The target was the bacterial anaerobic benzoate catabolism transcriptional regulator.

Target sequence: MSVLIKKNVQIIERNGKPEYAVLPYDDYIALTGYDNGQTVPHEVVEMMVVDDMSIIKAWRKYLGLTQKNVAAKAGISQSALAQIERAGQNPHRNTLVKLAKAMNLQLEQLDLEEN

Starting antibody Fv, numbered sequentially along each chain: VH: QVQLVQSGAEVKKPGSSVKVSCKASGGTFSGDLVSWVRQAPGQGLEWMGWIYPKKGKTNYAQKFQGRVIITADESSNTAYMELNSLKSEDTAVYYCAKEPFGRGGIRPIDILLGLDIWGQGTMVTVSS VL: DIVLTQTPLSLPVSLGDQASISCRSSQSVLYSNGLSALHWYLQKPGQSPKLLIYKISNRYSGVPDRFSGSGSGTDFTLKISRVEAEDLGVYFCSQEDGSRVITFGAGTKLELK

The two are predicted to dock like this:
């Protein structure tokens, strides 16, 4: 037996008592804070959308990292990183791999998918 | 799901101002961008500006800079567009529309999704 | 400023026809991460515009697969494989830049012959 309380939450009852709740996966993530290492914080998305930052720059600023330190860890010059961070850039996948490692991110956290 | 419900039609004199409201019903703006778009009778669509209600940041089309004020009250889920110094050329239907914002915390990030939910429109007639 | 030029401005059709609408941008526009934010809207008579296609070729939820978008650079096309009566109205292309400045084309009226 189920009881619907809110549009996006279904309650499944057993013997007249609530036992399970079914909710959208996104709501579950928001409520629990579960992170499988592939999430992008909303603050990073805000910097990209509202402030027109590249995903690389947005992540670096969110993590509180300097261009100098990220570039050094990625094995590129600071000027190369500055160029990569400019709006309108689409860096090579190999470069994204290096930057993800330098910032302790998964590649998927820097990759805007357009499937 | 979410609907955008706008205030009623208005008749205005040249030189006056109009303030159109846009209320989210059945949900919230959820940190989306809200744009205002107008359409003069028999004409195309013209973007006026947007607001990010969560932070109050705005961006106005150059044509309307100095005449338009877009505001939002996040607590009431309402956005407003005020157009000043009205002229007969401002006679149009005024739409609010929202652009979905990529959800932080899940992958993939899907941004630049266009204006997916539109209000019903508010006719503003400017005549002497 | 970006100018979007739609052709034709009026497209008379019979039901069941294939229809093709062009949108040309005055310059190539890519968002900050290399994405192109070219969208298509349909405004049926007496209604608000509705999103059909976003980012060139992605159909919005509930849009029939007879609608398809394509293009790159400055040249974009919306195709309707078999026009139905519910498809009649005015089609607008639009483009966003990185500051979310939106430009609309002038519109293409799809109407019965």
């Amino acid at each position: 037996m189920s009881v619907l309380i809110k549009k996006n939450v279904q309650i499944i009852e057993r013997n007249g008592k609530p036992e399970y709740a079914v909710l959208p996966y996104d709501d579950y993530i928001a409520l629990t804070g579960y992170d499988n290492g592939q999430t992008v914080p909303h603050e990073v998305v805000e910097m990209m959308v509202v402030d027109d930052m590249s995903i690389i720059k947005a992540w670096r600023k969110y993590l509180g990292l300097t261009q100098k330190n990220v570039a050094a860890k990625a094995g590129i010059s600071q000027s190369a990183l500055a160029q990569i961070e400019r709006a309108g850039q689409n860096p090579h996948r190999n470069t994204l791999v290096k930057l993800a490692k330098a910032m302790n991110l998964q590649l998927e956290q820097l990759d805007l998918e357009e499937n | 799901q979410v609907q955008l419900v706008q205030s009623g039609a208005e008749v205005k004199k040249p030189g006056s101002s109009v303030k159109v409201s846009c209320k989210a019903s059945g949900g919230t703006f959820s940190g989306d961008l809200v744009s205002w778009v107008r359409q003069a009778p028999g004409q195309g669509l013209e973007w006026m500006g947007w607001i990010y209600p969560k932070k109050g940041k705005t961006n106005y089309a150059q044509k309307f800079q100095g005449r338009v004020i877009i505001t939002a009250d996040e607590s009431s889920n309402t956005a407003y567009m005020e157009l000043n110094s009205l002229k007969s050329e401002d006679t149009a239907v005024y739409y609010c529309a929202k652009e979905p914002f990529g959800r932080g915390g899940i992958r993939p990030i899907d941004i630049l999704l266009g204006l997916d939910i539109w209000g019903q429109g508010t006719m503003v007639t400017v005549s002497s | 400023d970006i100018v979007l030029t739609q052709t034709p401005l009026s497209l008379p059709v019979s039901l069941g026809d294939q229809a093709s609408i062009s949108c040309r941008s005055s310059q190539s526009v890519l968002y900050s991460n290399g994405l192109s934010a070219l969208h298509w809207y349909l405004q049926k008579p007496g209604q608000s515009p509705k999103l059909l296609i976003y980012k060139i070729s992605n159909r919005y939820s509930g849009v029939p697969d007879r609608f398809s978008g394509s293009g790159s650079g400055t040249d974009f096309t919306l195709k309707i494989s078999r026009v139905e009566a519910e498809d009649l109205g005015v089609y607008f292309c639009s483009q966003e830049d990185g500051s979310r400045v939106i430009t609309f084309g002038a519109g293409t009226k799809l109407e019965l012959k």

Every structure and binding outcome here was computed, not measured.

## Mutant 1: CDR-H3

Heavy-chain R107K and P108Y were predicted to impair binding relative to the starting design, the initial reference. Arg107 had rested against the target's Gln38, while Pro108 had no consistent contact. The mutant could not be placed reliably, so the cause stayed unclear.

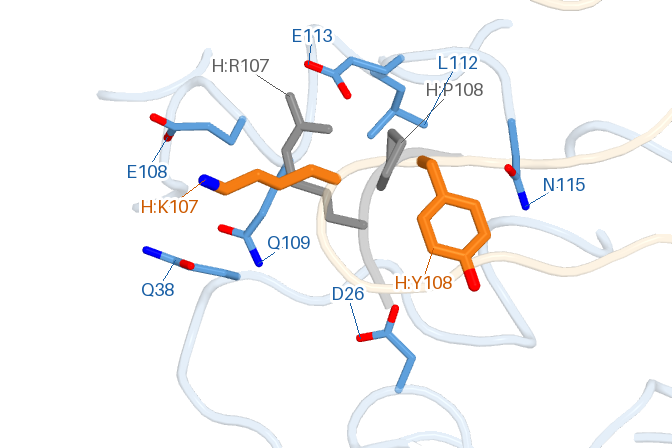
Heavy-chain R107K and P108Y near target Gln38 and Leu112, with old side chains gray, new ones orange and target residues blue. Each close-up shows one of several predicted models, with close polar atoms joined by dashes; some don't hold up in repeat predictions, and the text doesn't count them.

## Mutant 2: CDR-H2 and CDR-H3

Heavy-chain Y52E, G105L and R107S were predicted to impair binding severely. Tyr52 had hydrogen-bonded to target His42 and Glu46 and packed against Glu46 and Val50. Gly105 had made a backbone hydrogen bond with target Val40, and Arg107 had touched Gln38. No dependable pose emerged, but a glutamate beside Glu46 could plausibly have traded hydrogen bonding for repulsion.

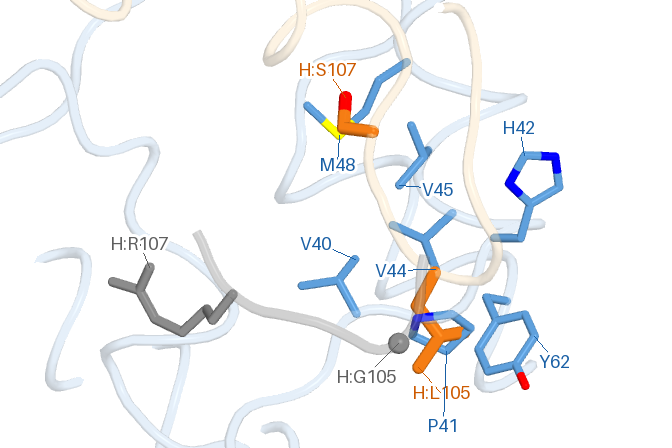
Heavy-chain G105L and R107S, laid onto the earlier pose, near target Val40, Pro41 and His42.

## Mutant 3: CDR-H2

Together, heavy-chain W50Y and K54R were predicted to impair binding. Trp50 had only grazed target Val50, whereas Lys54 formed a salt bridge with Glu46. Both mutations were conservative, and the uncertain pose offered no explanation.

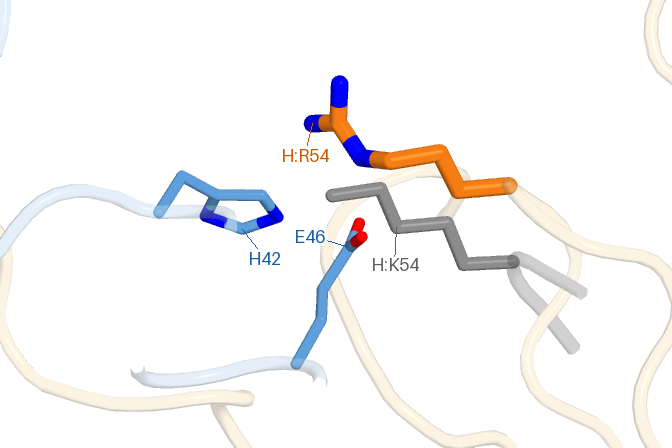
Heavy-chain K54R beside target His42 and Glu46.

## Mutant 4: CDR-H3, CDR-L1 and CDR-L3

Combining heavy-chain P108Y with light-chain Y31V, S32E and R100Y was predicted to impair binding. Light-chain Ser32 had hydrogen-bonded to target Asp52, Arg100 had packed against Val49, and Tyr31 had skimmed Gly88. A glutamate near Asp52 may have been unfavorable, though no trustworthy pose supported this. P108Y had now appeared in two poorer mutants, never alone.

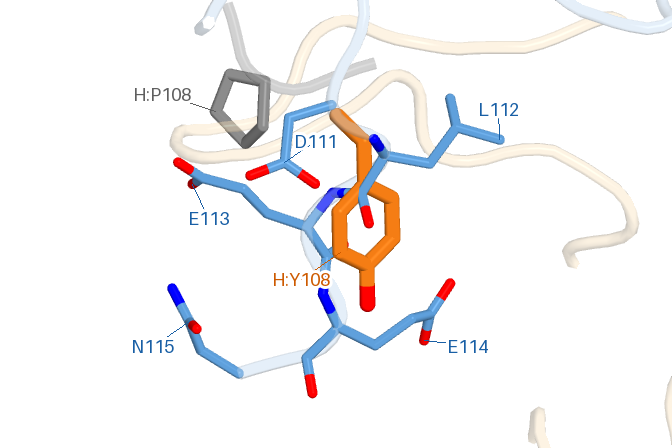
Heavy-chain P108Y, laid onto the earlier pose, near target Asp111 to Asn115.

## Mutant 5: CDR-H1 and CDR-H3

Heavy-chain G31Y, F101L, R103D and I109H were predicted to improve binding, and this mutant became the reference. Tyr31 reached target His42, where glycine had made no lasting contact. Leu101 kept the hydrophobic contacts with Val45 and Val49 but gave up the phenylalanine's reach to His42, Glu46 and Val50. Position 103 stayed marginal, and position 109 moved from target Leu112 to Glu114. The new ring against His42 may have helped, but no mutation was isolated.

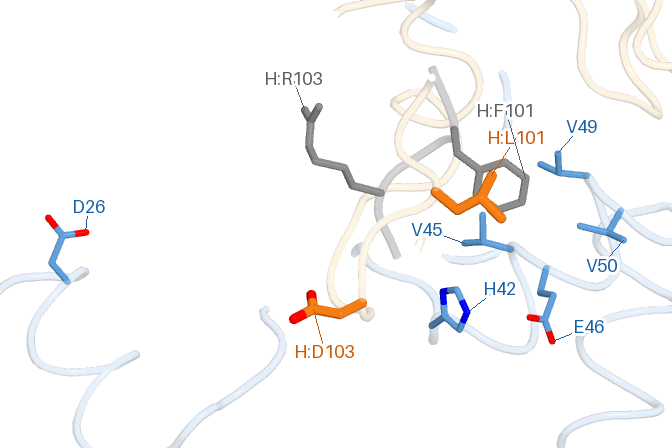
Heavy-chain F101L and R103D with target Asp26, His42, Val45 and Val49.

## Mutant 6: CDR-H3

Heavy-chain G105Y, I106V and P108R were predicted to improve binding further, and all were carried into the new reference. Tyr105 lay against target Thr32, Gly33, Thr39 and Pro41, in place of the glycine's backbone bond. Val106 preserved the isoleucine's backbone bond to Val40 and its packing on Val45.

Pro108 had by now settled against target residues including Val40, Ile55 and Leu112. Arg108 retained Leu112, paired its backbone with Gln38, and hydrogen-bonded to the backbone of Glu108, Asp111 and Glu113. Arginine's long reach and hydrogen-bond donors probably suited this acidic tail better than proline or tyrosine, though the credit was shared.

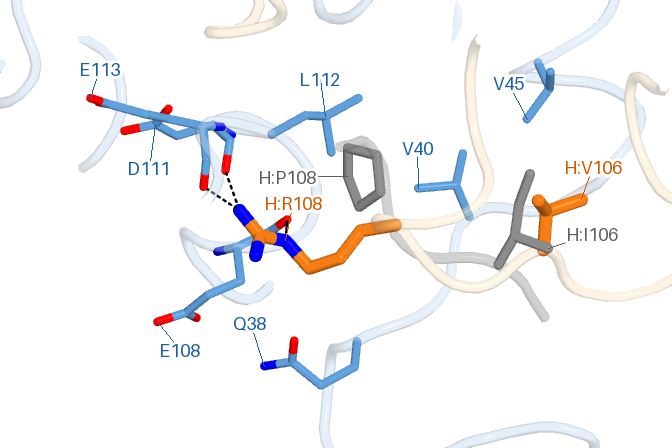
Heavy-chain P108R and I106V with target Gln38, Val40, Glu108 and Leu112.

## Mutant 7: CDR-H2 and CDR-L1

Heavy-chain K55R with light-chain Y31Q and N33D left predicted binding essentially unchanged, and the reference stood. Arg55 maintained the lysine's salt bridge to target Asp51 but lost its packing on Glu46. Light-chain Asp33 loosened the asparagine's contact with target Ile55, and position 31 remained peripheral. These positions apparently had some tolerance.

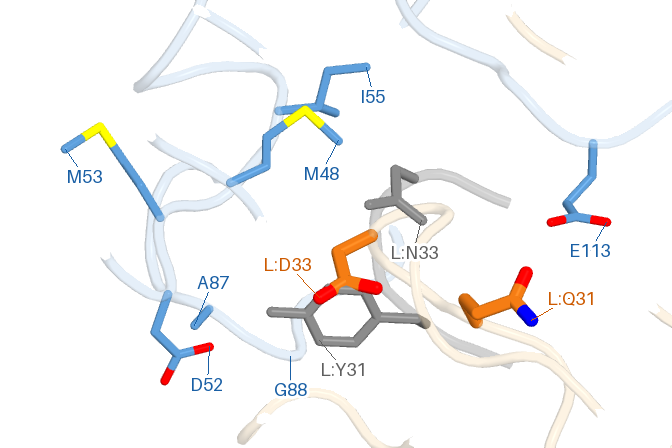
Light-chain N33D and Y31Q near target Met48, Ile55 and Glu113.

## Mutant 8: CDR-H1 and CDR-H3

The heavy-chain pair Y31L and L101N was predicted to impair binding. Leu31 still packed against target His42. Asn101, however, left Val45 and Val49 for His42, to which its backbone hydrogen-bonded, while heavy-chain Lys54 lost its own bond to that histidine. Uncovering the two valines seemed the likelier cost, since a polar amide is a poor partner for them.

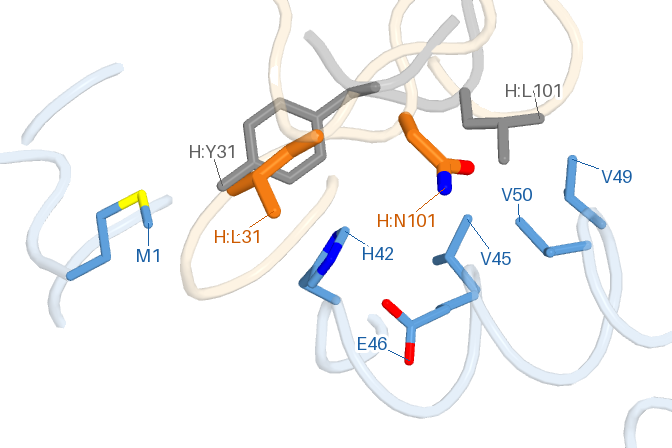
Heavy-chain L101N and Y31L with target His42, Val45 and Val49.

## Mutant 9: CDR-H1, CDR-H2 and CDR-H3

With heavy-chain Y31L, Y52D and G104N, binding was predicted to be greatly impaired. Leu31 and Asn104 preserved their predecessors' contacts with target His42. Asp52 still touched target Val50 but lost the tyrosine's hydrogen bonds to His42 and Glu46, and put a negative charge close to Glu46. That made Y52D the main suspect, consistent with the mutant carrying Y52E.

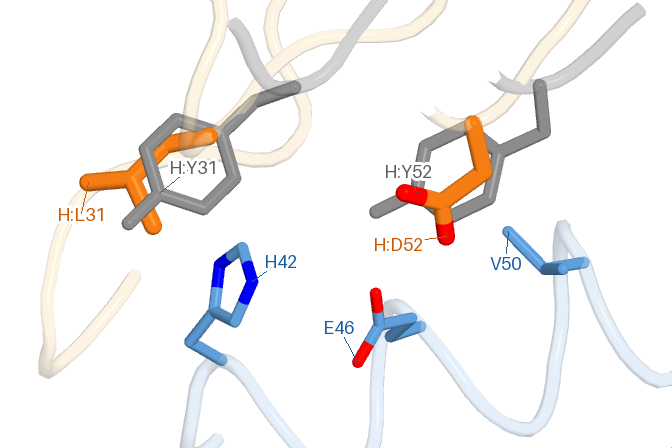
Heavy-chain Y52D and Y31L with target His42, Glu46 and Val50.

## Mutant 10: CDR-H2 and CDR-H3

Heavy-chain K57R plus I111R was predicted to impair binding sharply. Arg57 kept the salt bridge to target Asp51 and the packing on Val50, but lost the hydrogen bond to Val50's backbone. Ile111 had nestled among target Val40, Val45 and Leu112, whereas Arg111 reached only Leu112. A charged side chain was probably ill suited to that greasy patch.

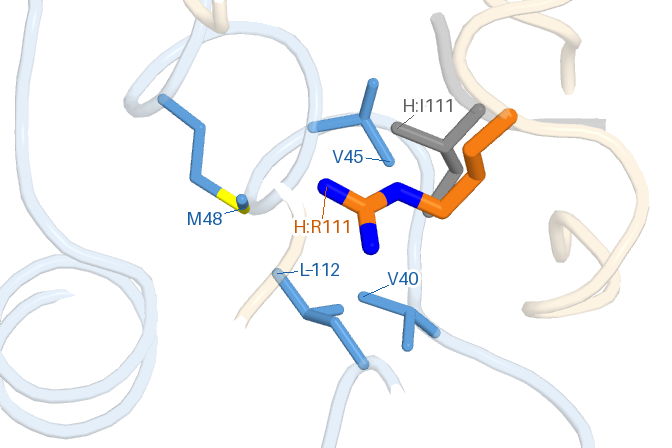
Heavy-chain I111R with target Val40, Val45, Met48 and Leu112.

## Mutant 11: CDR-H2 and CDR-H3

For heavy-chain Y52R and L101Y, the prediction was strongly impaired binding. Arg52 formed a salt bridge with target Glu46 but lacked the tyrosine's packing and its bond to His42. Neighboring Lys54 and Lys55 lost their salt bridges, perhaps because positive charges crowded together. Tyr101 covered more of the target helix than leucine had, adding His42 and Val50, without rescuing the mutant. Opposite charges alone were apparently no substitute for Tyr52.

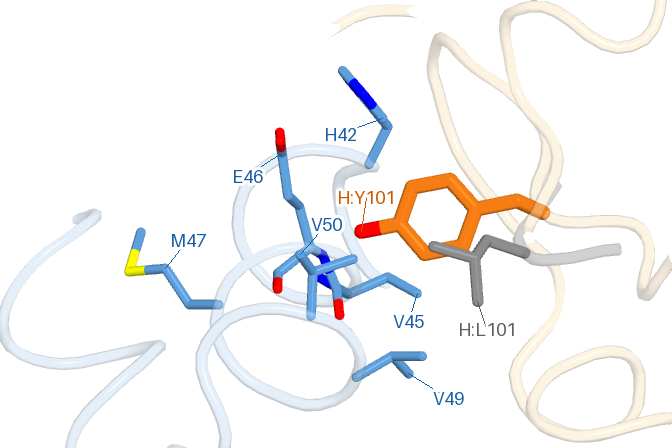
Heavy-chain L101Y with target His42, Val45, Val49 and Val50.

## Mutant 12: CDR-L1

Light-chain L30Q and S32T were predicted to make little difference to binding and were not kept. Gln30 turned a glancing contact with target Asn90 into a hydrogen bond, and Thr32 only brushed the target, as serine did in the reference. An exposed hydrogen bond competes with water, which might explain the lack of gain.

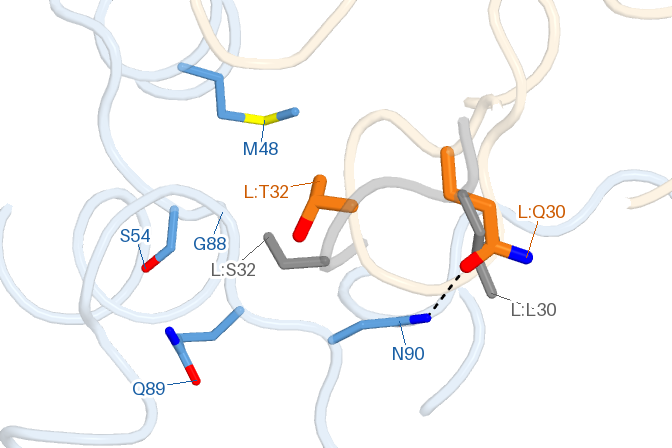
Light-chain L30Q and S32T near target Met48, Gln89 and Asn90.

## Mutant 13: CDR-L1

Predicted binding held steady with light-chain G34E and L35F, so the reference stayed. Phe35 added target Met48 to the leucine's contact with Leu112. Unlike the barely engaged glycine, Glu34 packed against target Leu96 and made a backbone bond with Glu113, but it sat close to the like-charged Asp111. Light-chain Lys55 and Asn58 also lost their bonds to target Glu114. Gains and losses may have canceled.

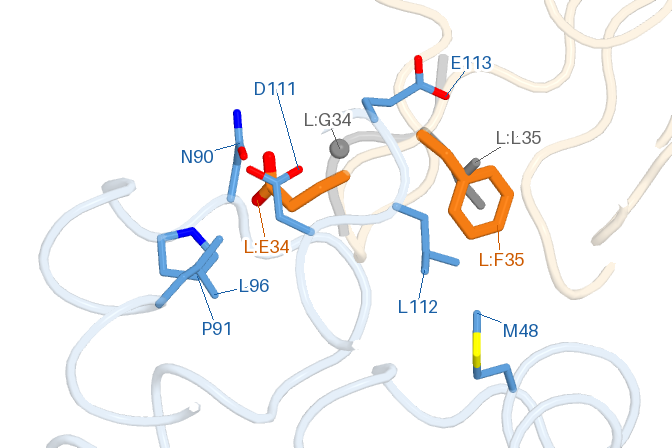
Light-chain G34E and L35F with target Met48, Leu96, Asp111 and Leu112.

## Mutant 14: CDR-L1 and CDR-L3

Light-chain Y31L and S99W were predicted to improve binding, and both were kept. Position 31 grazed target Asn90 before and after. Ser99 had scarcely reached target Asp52, but Trp99 packed against Met48 and Val49, and heavy-chain Trp50 also closed in on Val49. Heavy-chain Lys55 and Lys57 lost their salt bridges to Asp51, so the added hydrophobic contact probably outweighed them, although S99W was not tested alone.

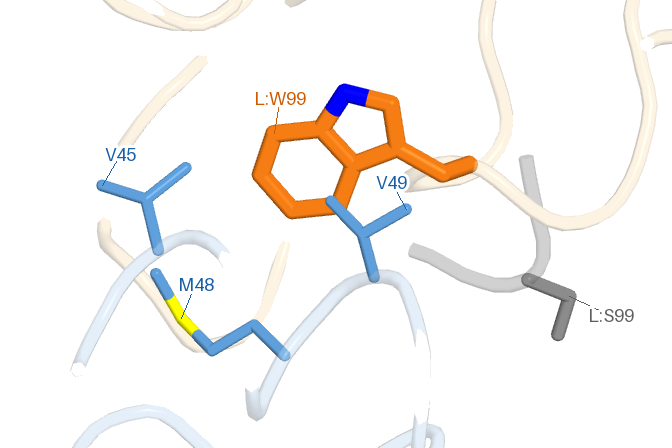
Light-chain S99W, with the old binder laid onto the new pose, beside target Val45, Met48 and Val49.

## What the predictions favored

Mutant 14 was the best design, with a confidently modelled interface and far better predicted binding than the start. It carried heavy-chain G31Y, F101L, R103D, G105Y, I106V, P108R and I109H, plus light-chain Y31L and S99W.

Final sequence: VH: QVQLVQSGAEVKKPGSSVKVSCKASGGTFSYDLVSWVRQAPGQGLEWMGWIYPKKGKTNYAQKFQGRVIITADESSNTAYMELNSLKSEDTAVYYCAKEPLGDGYVRRHDILLGLDIWGQGTMVTVSS VL: DIVLTQTPLSLPVSLGDQASISCRSSQSVLLSNGLSALHWYLQKPGQSPKLLIYKISNRYSGVPDRFSGSGSGTDFTLKISRVEAEDLGVYFCSQEDGWRVITFGAGTKLELK

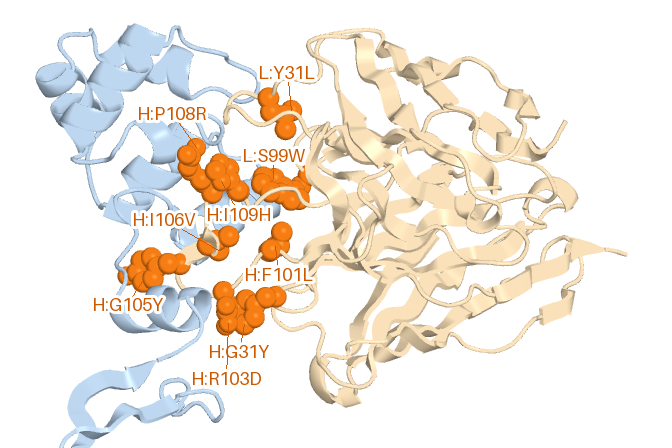
The final complex, with the target pale blue, the binder pale orange and side chains that differ from the start as orange spheres.

The predictions favored hydrophobic cover for target Val40, Val45, Met48, Val49 and Leu112, supplied by aliphatic residues at heavy-chain 101, 106 and 111 and tryptophan at light-chain 99. Target His42 and Glu46 were best served by heavy-chain Tyr52, flanked by Tyr31 and Lys54. Along the target's Gln38 to Pro41 stretch, the preferred heavy chain offered backbone pairing and Tyr105 packing, with Arg108 also hydrogen-bonding to the acidic tail.

Since mutations always came in groups, the warnings were inferences: avoid either charge at heavy-chain 52, a polar amide at 101, a charge at 111, and acids facing Glu46. Extra contacts from CDR-L1 brought no predicted gain, and the salt bridges to target Asp51 appeared dispensable.